User: The target is a GCN5 family acetyltransferase from Micrococcaceae: MCPSEPTAPSSPAPLAGRVELLDVTEEILEKLLDVALTDAAADDVTPPLGASAGWNQERISWFRNYHRAAAAGLDGPAAEKSWAVSCGGRLAGSIRLKCTGTEPSGMPALETGLWLGRSFRGRGIGREALKLVSAVASAVGAAVLQAETTAGNTAAQALLRSAGAELAGDGVITPLTARITL

The starting minibinder, 66 residues long, is: MRELTLEEVAIARAYLVFIRIPPDATEFELPAYLVDPADPDGAGPYRARIRRDADGRWWLLDERRA

Modelled complex:
């Protein structure tokens, strides 16, 4: 007699909605800021700024200025482009591509970064967003896509490994860096 | 001529945002492997011509060498 095993879930926890990457227009920017303020920690979204921990006016100003500068794309002052991540018509977070230099081949070195609202984590949305951004990076000639994370961020590490990344660094003194060959 | 899959449309939209093609453009080109995964080592880079209709469906019209 075969032992009885618990039935695995019939589907993963992810939402059934379609993941899309939207331009961050002025209207989308304000909706995205609202998501960040209500569903994300400031440290997940902005650099440390201002005197207080958490959200403050300096971080909000930074958020607006960042996306406005990124609207001009790689030729603009930020040397990057951002998208809003949408899932099932709801804004879930943001993903970006930034030019950090030039590879020996002469092609741009691109770095990605992503944040998702807490309500949208663990649902496969980040994996889909990274898949879309990786396709875009490849289409513009990048051979490698880079990202950084920390030793304590096991969810980000798992996401990057599932995308085929090689991780390097100690994650303590130097950040963990990921390289995804495209 | 064939209709793009929903996955291909999502990739194409992300690409068009990145290269800043206007959202109201109805015809455009993109690297063909985004909508027709073929061995890129074979024939060199191809460009796909895409049309989107008012009903929201996207169509691959043809592919041409760059």
């Amino acid at each position: 007699m075969c032992p009885s095993e618990p039935t695995a879930p019939s589907s993963p926890a992810p939402l059934a909605g379609r993941v899309e990457l939207l331009d961050v227009t002025e209207e989308i920017l304000e909706k995205l800021l609202d998501v960040a303020l209500t569903d994300a920690a400031a440290d997940d979204v902005t650099p440390p700024l201002g005197a207080s921990a958490g959200w403050n006016q300096e971080r909000i100003s930074w958020f607006r200025n960042y996306h406005r500068a990124a609207a001009a794309g790689l030729d603009g002052p930020a040397a990057e482009k951002s998208w809003a991540v949408s899932c099932g018509g709801r804004l879930a977070g943001s993903i970006r591509l930034k030019c950090t230099g030039t590879e020996p081949s002469g092609m741009p070195a691109l770095e990605t970064g992503l944040w998702l609202g807490r309500s949208f984590r663990g649902r496969g949305i980040g994996r889909e967003a990274l898949k879309l951004v990786s396709a875009v990076a490849s289409a513009v000639g990048a051979a490698v896509l880079q990202a950084e994370t920390t030793a304590g961020n096991t969810a980000a590490q798992a996401l990057l490994r599932s995308a085929g990344a090689e991780l390097a660094g100690d994650g303590v003194i130097t950040p963990l860096t990921a390289r995804i060959t495209l | 001529m064939r209709e793009l899959t929903l996955e291909e449309v999502a990739i194409a939209r992300a690409y068009l945002v990145f290269i800043r093609i206007p959202p109201d453009a109805t015809e455009f080109e993109l690297p063909a492997y985004l909508v027709d995964p073929a061995d890129p080592d074979g024939a060199g880079p191809y460009r796909a011509r895409i049309r989107r209709d008012a009903d929201g469906r996207w169509w691959l019209l043809d592919e041409r060498r760059a």

Where do they meet?

Advisor: The binder's first helix lies across a largely hydrophobic patch that includes target L21, L74, W83, L97, L132, V136 and V140, with charged R18 and K131 nearby. Binder P31, Y33 and L34 gather around target A139. All structures and outcomes here come from computation, not from experiment.

User: Call the best design so far the template. Binder L6, in the first helix, rests against target R18. Would L6E leave the binder binding any differently?

Advisor: Yes, it is predicted to bind more strongly. E6 still touches R18, and its negative charge probably suits the arginine better than leucine does. This mutant becomes the template.

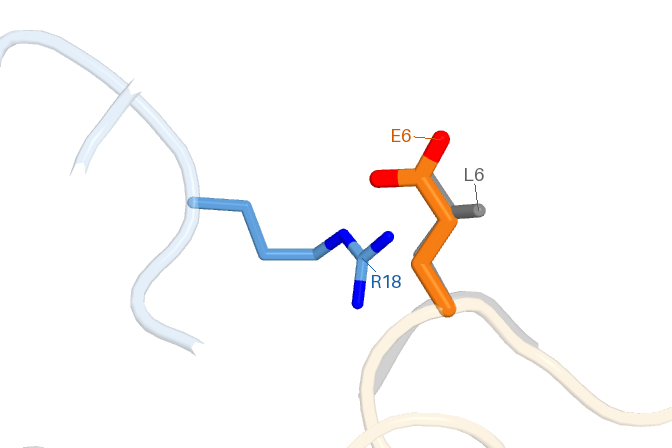
L6E beside target R18, with the old side chain gray, the new one orange and target residues blue. In every panel, a dashed line is a polar contact in that particular model; the text goes by what most predictions agree on, which may be fewer bonds.

User: Binder F18, in the same helix, nestles among target L74, K81, W83, L97, V136 and V140. Predict the consequence of F18W for target engagement.

Advisor: Much weaker engagement is predicted, with no reliable bound arrangement. The larger indole may not fit a pocket that surrounds the phenyl ring so closely.

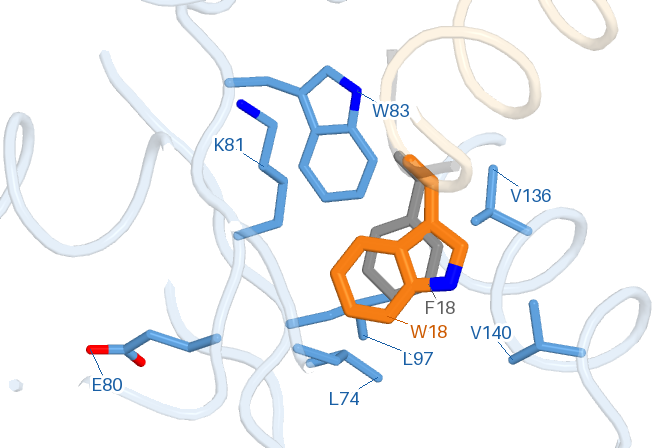
F18W overlaid on the template's pose, among target L74, W83, L97 and V136.

User: Binder R20, in a loop, touches target A72 and hydrogen-bonds to its backbone. How does binding shift, if at all, with R20V?

Advisor: It shifts sharply downward in the prediction, and the binder's placement becomes uncertain. Valine's short side chain cannot donate that hydrogen bond, a likely cause.

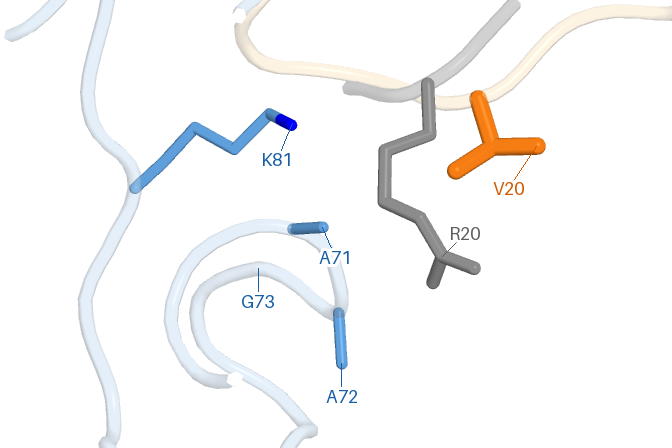
R20V overlaid on the template's pose, near target A71, A72 and G73.

User: Binder E6 lies against target R18. Pick the word for the E6M mutant's binding: stronger or weaker?

Advisor: Weaker, by a large predicted margin. M6 still reaches R18, but methionine, like leucine, is uncharged. Both trail glutamate, suggesting that charge matters here beyond simple contact.

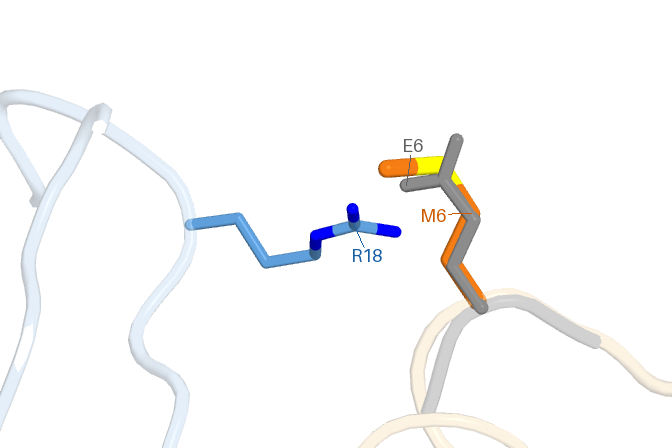
E6M beside target R18.

User: Binder F18 occupies the pocket, while loop residue Y33 touches and hydrogen-bonds to target S138 and A139. Does F18W+Y33R bind better or worse than the template?

Advisor: Far worse, as modelled, with no dependable pose to inspect. F18W alone is already damaging, so this says little about arginine at 33.

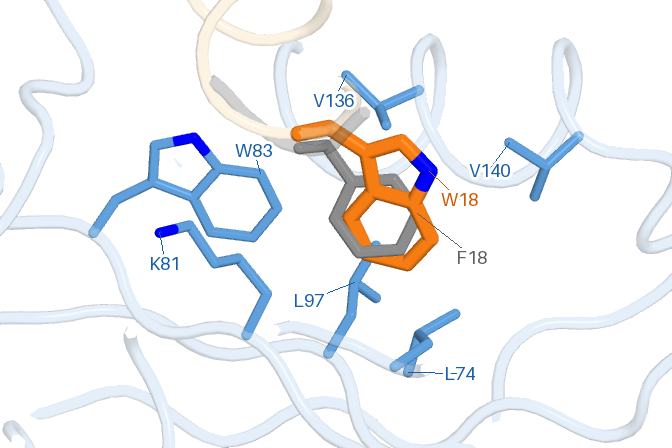
F18W among target L74, K81, W83, L97, V136 and V140.

User: In the helix, binder Y15 touches target V136 and A139, next to F18's pocket. Weaker or stronger with Y15F+F18N?

Advisor: Much weaker by prediction, and no convincing complex forms. Small, polar asparagine probably leaves the hydrophobic pocket underfilled, though the effect of losing Y15's hydroxyl cannot be separated out.

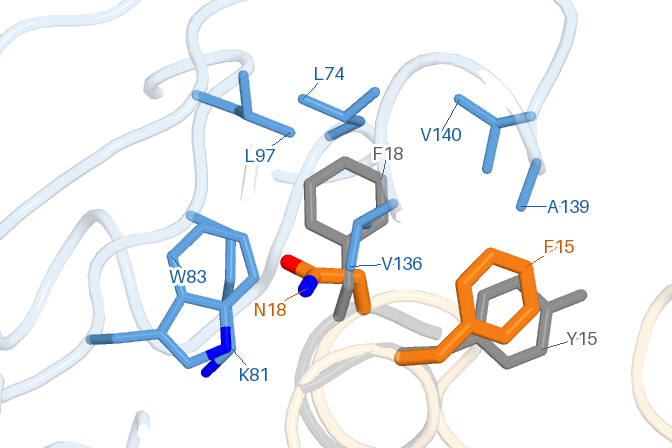
Y15F+F18N overlaid on the template's pose, near target W83, L97, V136 and A139.

User: Binder V17, in the helix, contacts target D23 and W83, and binder R20 bonds to target A72. Would V17R+R20H change binding?

Advisor: Yes, computed binding is far weaker, and the pose is unresolved. Arginine may crowd W83, or histidine may fall short of A72's backbone. Neither replacement is tested alone.

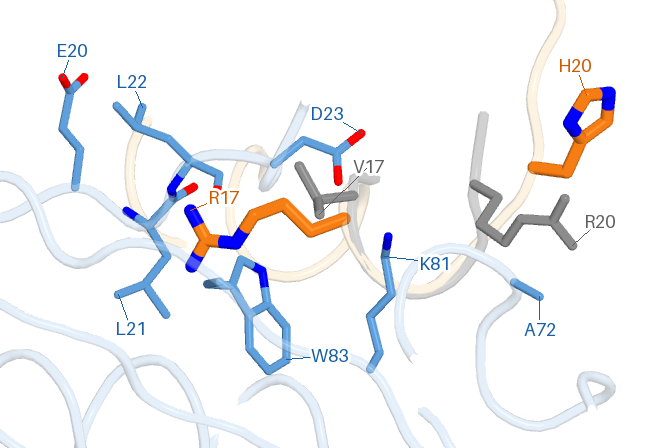
V17R+R20H overlaid on the template's pose, near target D23, A72 and W83.

User: Binder loop residues D39 and A43 make no consistent target contact. What do you predict for D39M+A43P?

Advisor: Probably stronger engagement. M39 has no stable contact either, and P43 only grazes target S138 and A139. Binder Y33 loses its packing and backbone bond with S138, and binder L34 leaves target A135. These contacts don't explain the gain, although proline might stiffen the loop. Both replacements join the template.

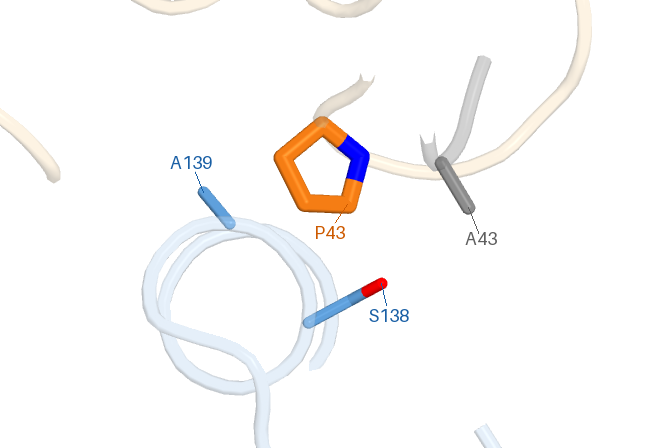
A43P beside target S138 and A139.

User: Binder R13, in the helix, forms a salt bridge with target E20, and F18 fills the pocket. Which way, if any, does binding shift with R13K+F18N?

Advisor: Steeply downward, the prediction says, leaving no trustworthy pose. Lysine keeps the positive charge, so I suspect the missing aromatic ring, but the pair doesn't isolate it.

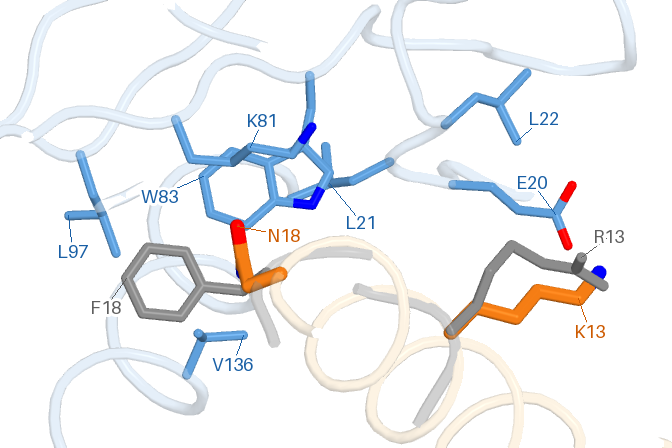
R13K+F18N overlaid on the template's pose, near target E20, W83 and L97.

User: In this template, binder F18 keeps its neighbors, including target W83 and L97. Which word fits F18W now: stronger or weaker?

Advisor: Weaker, with a large predicted loss and no settled placement. The altered loop apparently does nothing to accommodate tryptophan.

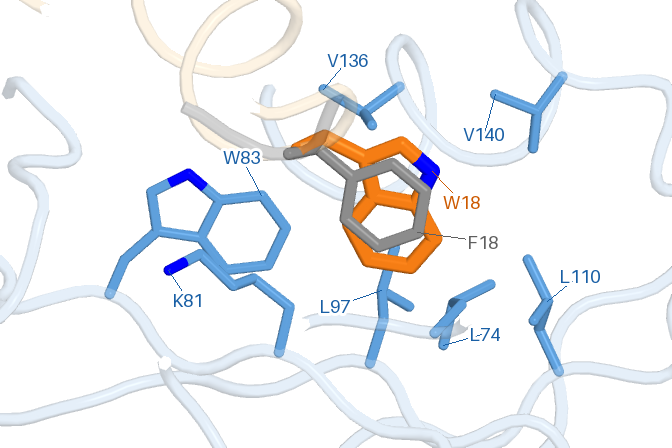
F18W overlaid on the template's pose, among target L74, W83, L97 and L110.

User: Binder Y15 and Y33 both touch target A139, and Y33 hydrogen-bonds to target S138 and A139's backbone. Is Y15M+Y33L better or worse?

Advisor: Worse, in predicted binding. M15 touches target V136 instead, and L33 makes no lasting contact. Binder I11 gains target A135, while binder L34 loses A139. Removing both rings seems to uncover A139, though either replacement could be responsible.

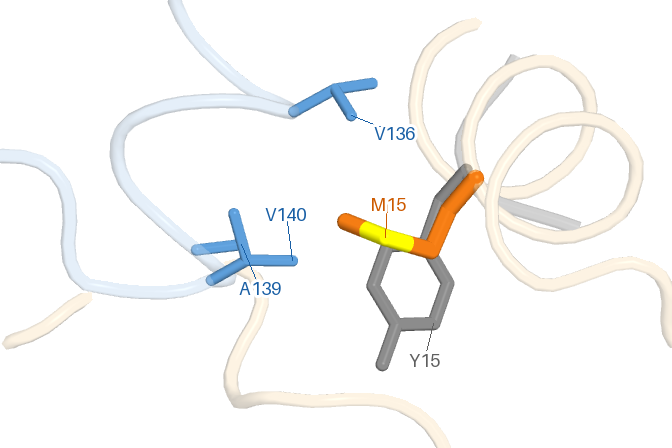
Y15M near target V136, A139 and V140.

User: Binder E7, in the helix, only brushes target K131 in this template. Weaker or stronger with E7R?

Advisor: Far weaker, as computed, without a well-defined complex. Arginine would put a positive charge near K131, so repulsion is plausible even where direct contact is light.

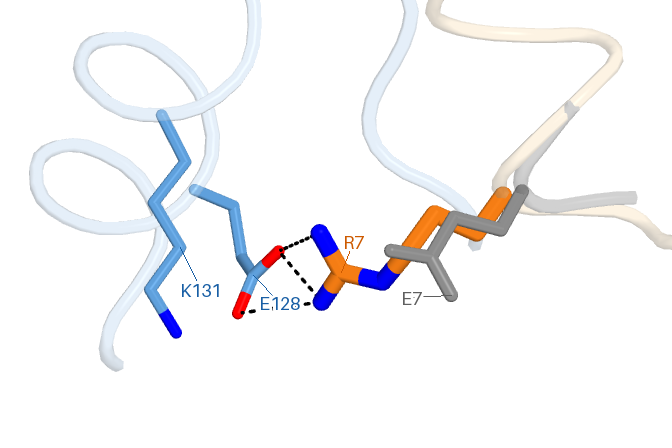
E7R near target E128 and K131.

User: Binder Y33 hydrogen-bonds to target S138 and A139, while loop residue D41 has no regular partner. Would Y33F+D41Q bind any differently?

Advisor: Yes, more strongly in the prediction. F33 lies against S138 and A139 without those bonds, and Q41 skims target S138 and L182. Binder I11 and L34 gain target A135 and binder P43 gains target V140, though binder R13's salt bridge disappears. Closer nonpolar packing may outweigh the lost polar contacts. Neither replacement earns sole credit, and both enter the template.

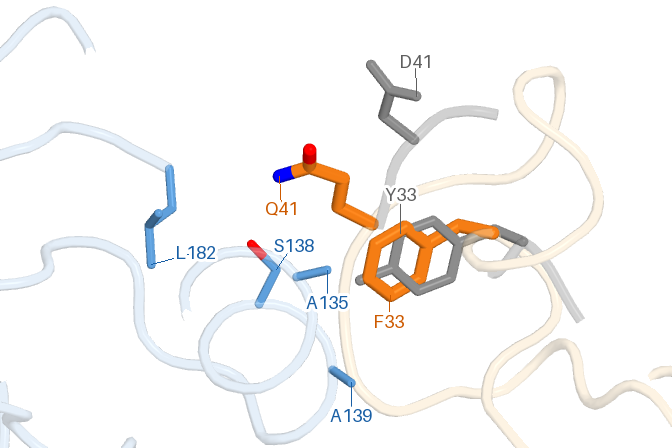
Y33F+D41Q near target A135, S138, A139 and L182.

User: In the helix, binder I11 contacts target L132 and A135, and binder Y15 contacts target A139. Predict the effect of I11L+Y15I.

Advisor: Expect much weaker engagement. L11 keeps both partners, while I15 meets target V136 instead. Binder Q41 gains a hydrogen bond to target S138, but binder A10 loses target L132, and binder L34 loses A135 and A139. The reshaped side chains may disturb how the helix and loop sit together.

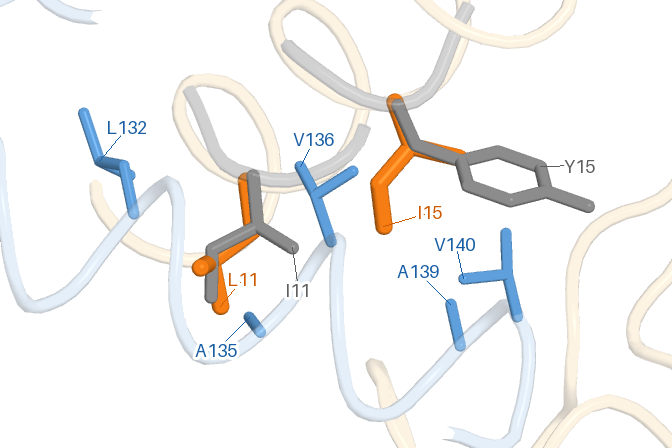
I11L+Y15I near target L132, A135, V136 and A139.

User: Binder F33 covers target S138 and A139, and binder P43 meets target V140 and G141. How does binding shift, if at all, with F33L+P43F?

Advisor: Predicted binding falls a long way. L33 hardly reaches its partners and F43 keeps only G141, although binder Y15 gains target V136. Losing the flat ring at 33, the rigid proline, or both may loosen this loop's fit.

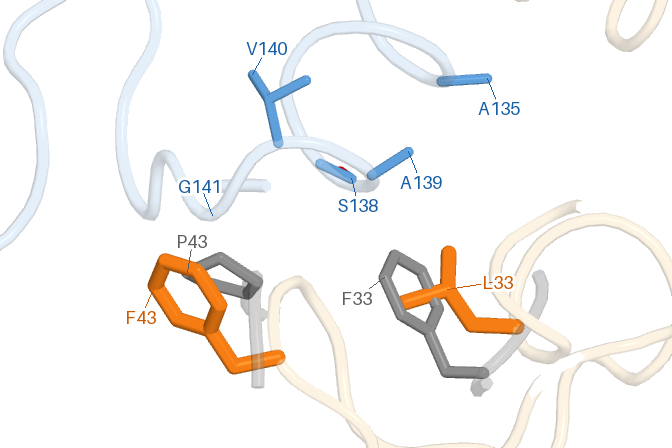
F33L+P43F near target S138, A139, V140 and G141.

User: Binder A14, in the helix, touches target L21 and hydrogen-bonds through its backbone to target W83, which lines F18's pocket. Pick a word for A14R+F18W: stronger or weaker?

Advisor: Weaker, and greatly so in the prediction, with no credible pose. Both replacements add bulk, but F18W could account for the loss by itself.

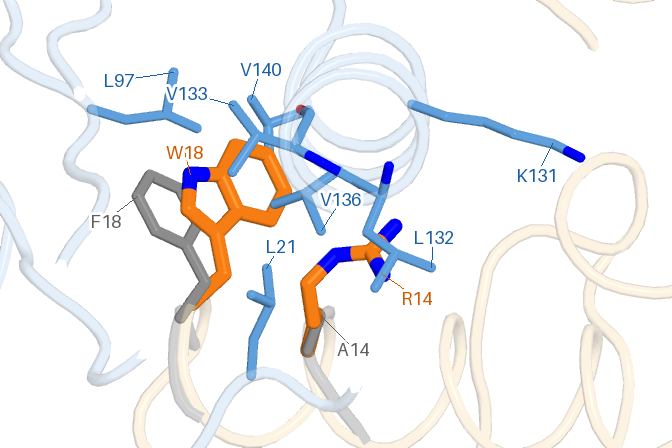
A14R+F18W overlaid on the template's pose, near target L21, L97, L132 and V136.

User: With binder A14 against target L21 and W83, does A14D bind better or worse than the template?

Advisor: Far worse, as modelled, and the binder cannot be placed reliably. Aspartate probably forces a charge into a tight, nonpolar space.

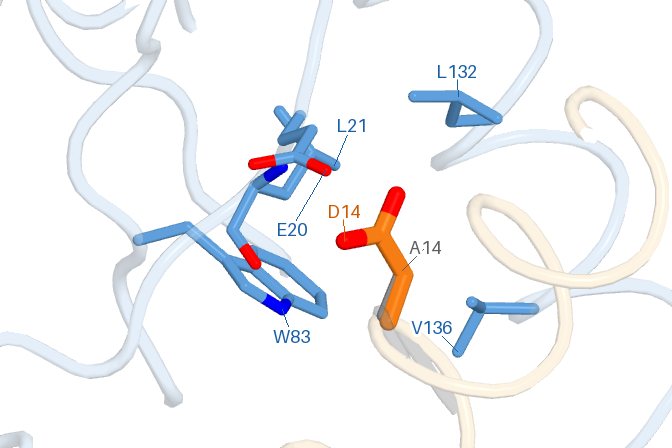
A14D overlaid on the template's pose, near target E20, L21 and W83.

User: Which design ranks best overall?

Advisor: The mutant carrying L6E+Y33F+D39M+D41Q+A43P, which is predicted to bind far better than the start: MRELTEEEVAIARAYLVFIRIPPDATEFELPAFLVDPAMPQGPGPYRARIRRDADGRWWLLDERRA

Its interface is modelled with confidence and includes salt bridges from binder E6 to target R18 and from binder E7 to target K131.

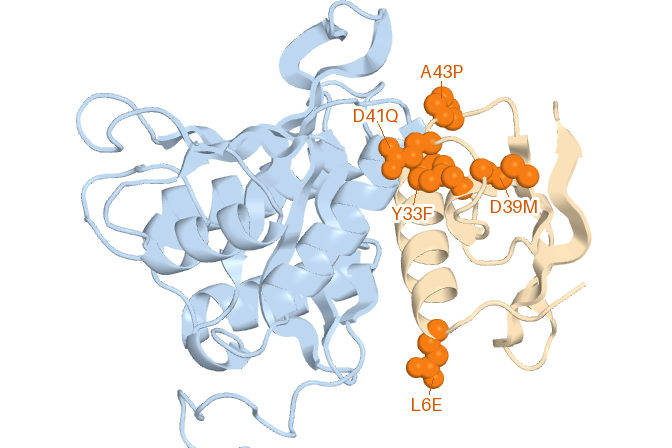
The final complex, with the target pale blue, the binder pale orange and side chains that differ from the start as orange spheres.

User: What does this target want from a binder?

Advisor: The predictions favor a helix with phenylalanine at 18 in the pocket around target W83 and L97, and a small alanine at 14 against target L21. Binder I11, Y15 and V17 extend that face, though they are changed only in double mutants. Around it, the predictions favor glutamates at 6 and 7 facing the target's positive charges, and arginine at 20 reaching the backbone of target A71 and A72. Along target S138 to G141, the best loop offers phenylalanine at 33 and proline at 43, each supported only by paired replacements.

They argue against tryptophan at 18, aspartate at 14, arginine at 7, valine at 20 and nonpolar residues at 6. Less directly, they also disfavor asparagine at 18 and giving up the aromatic rings at 15 and 33.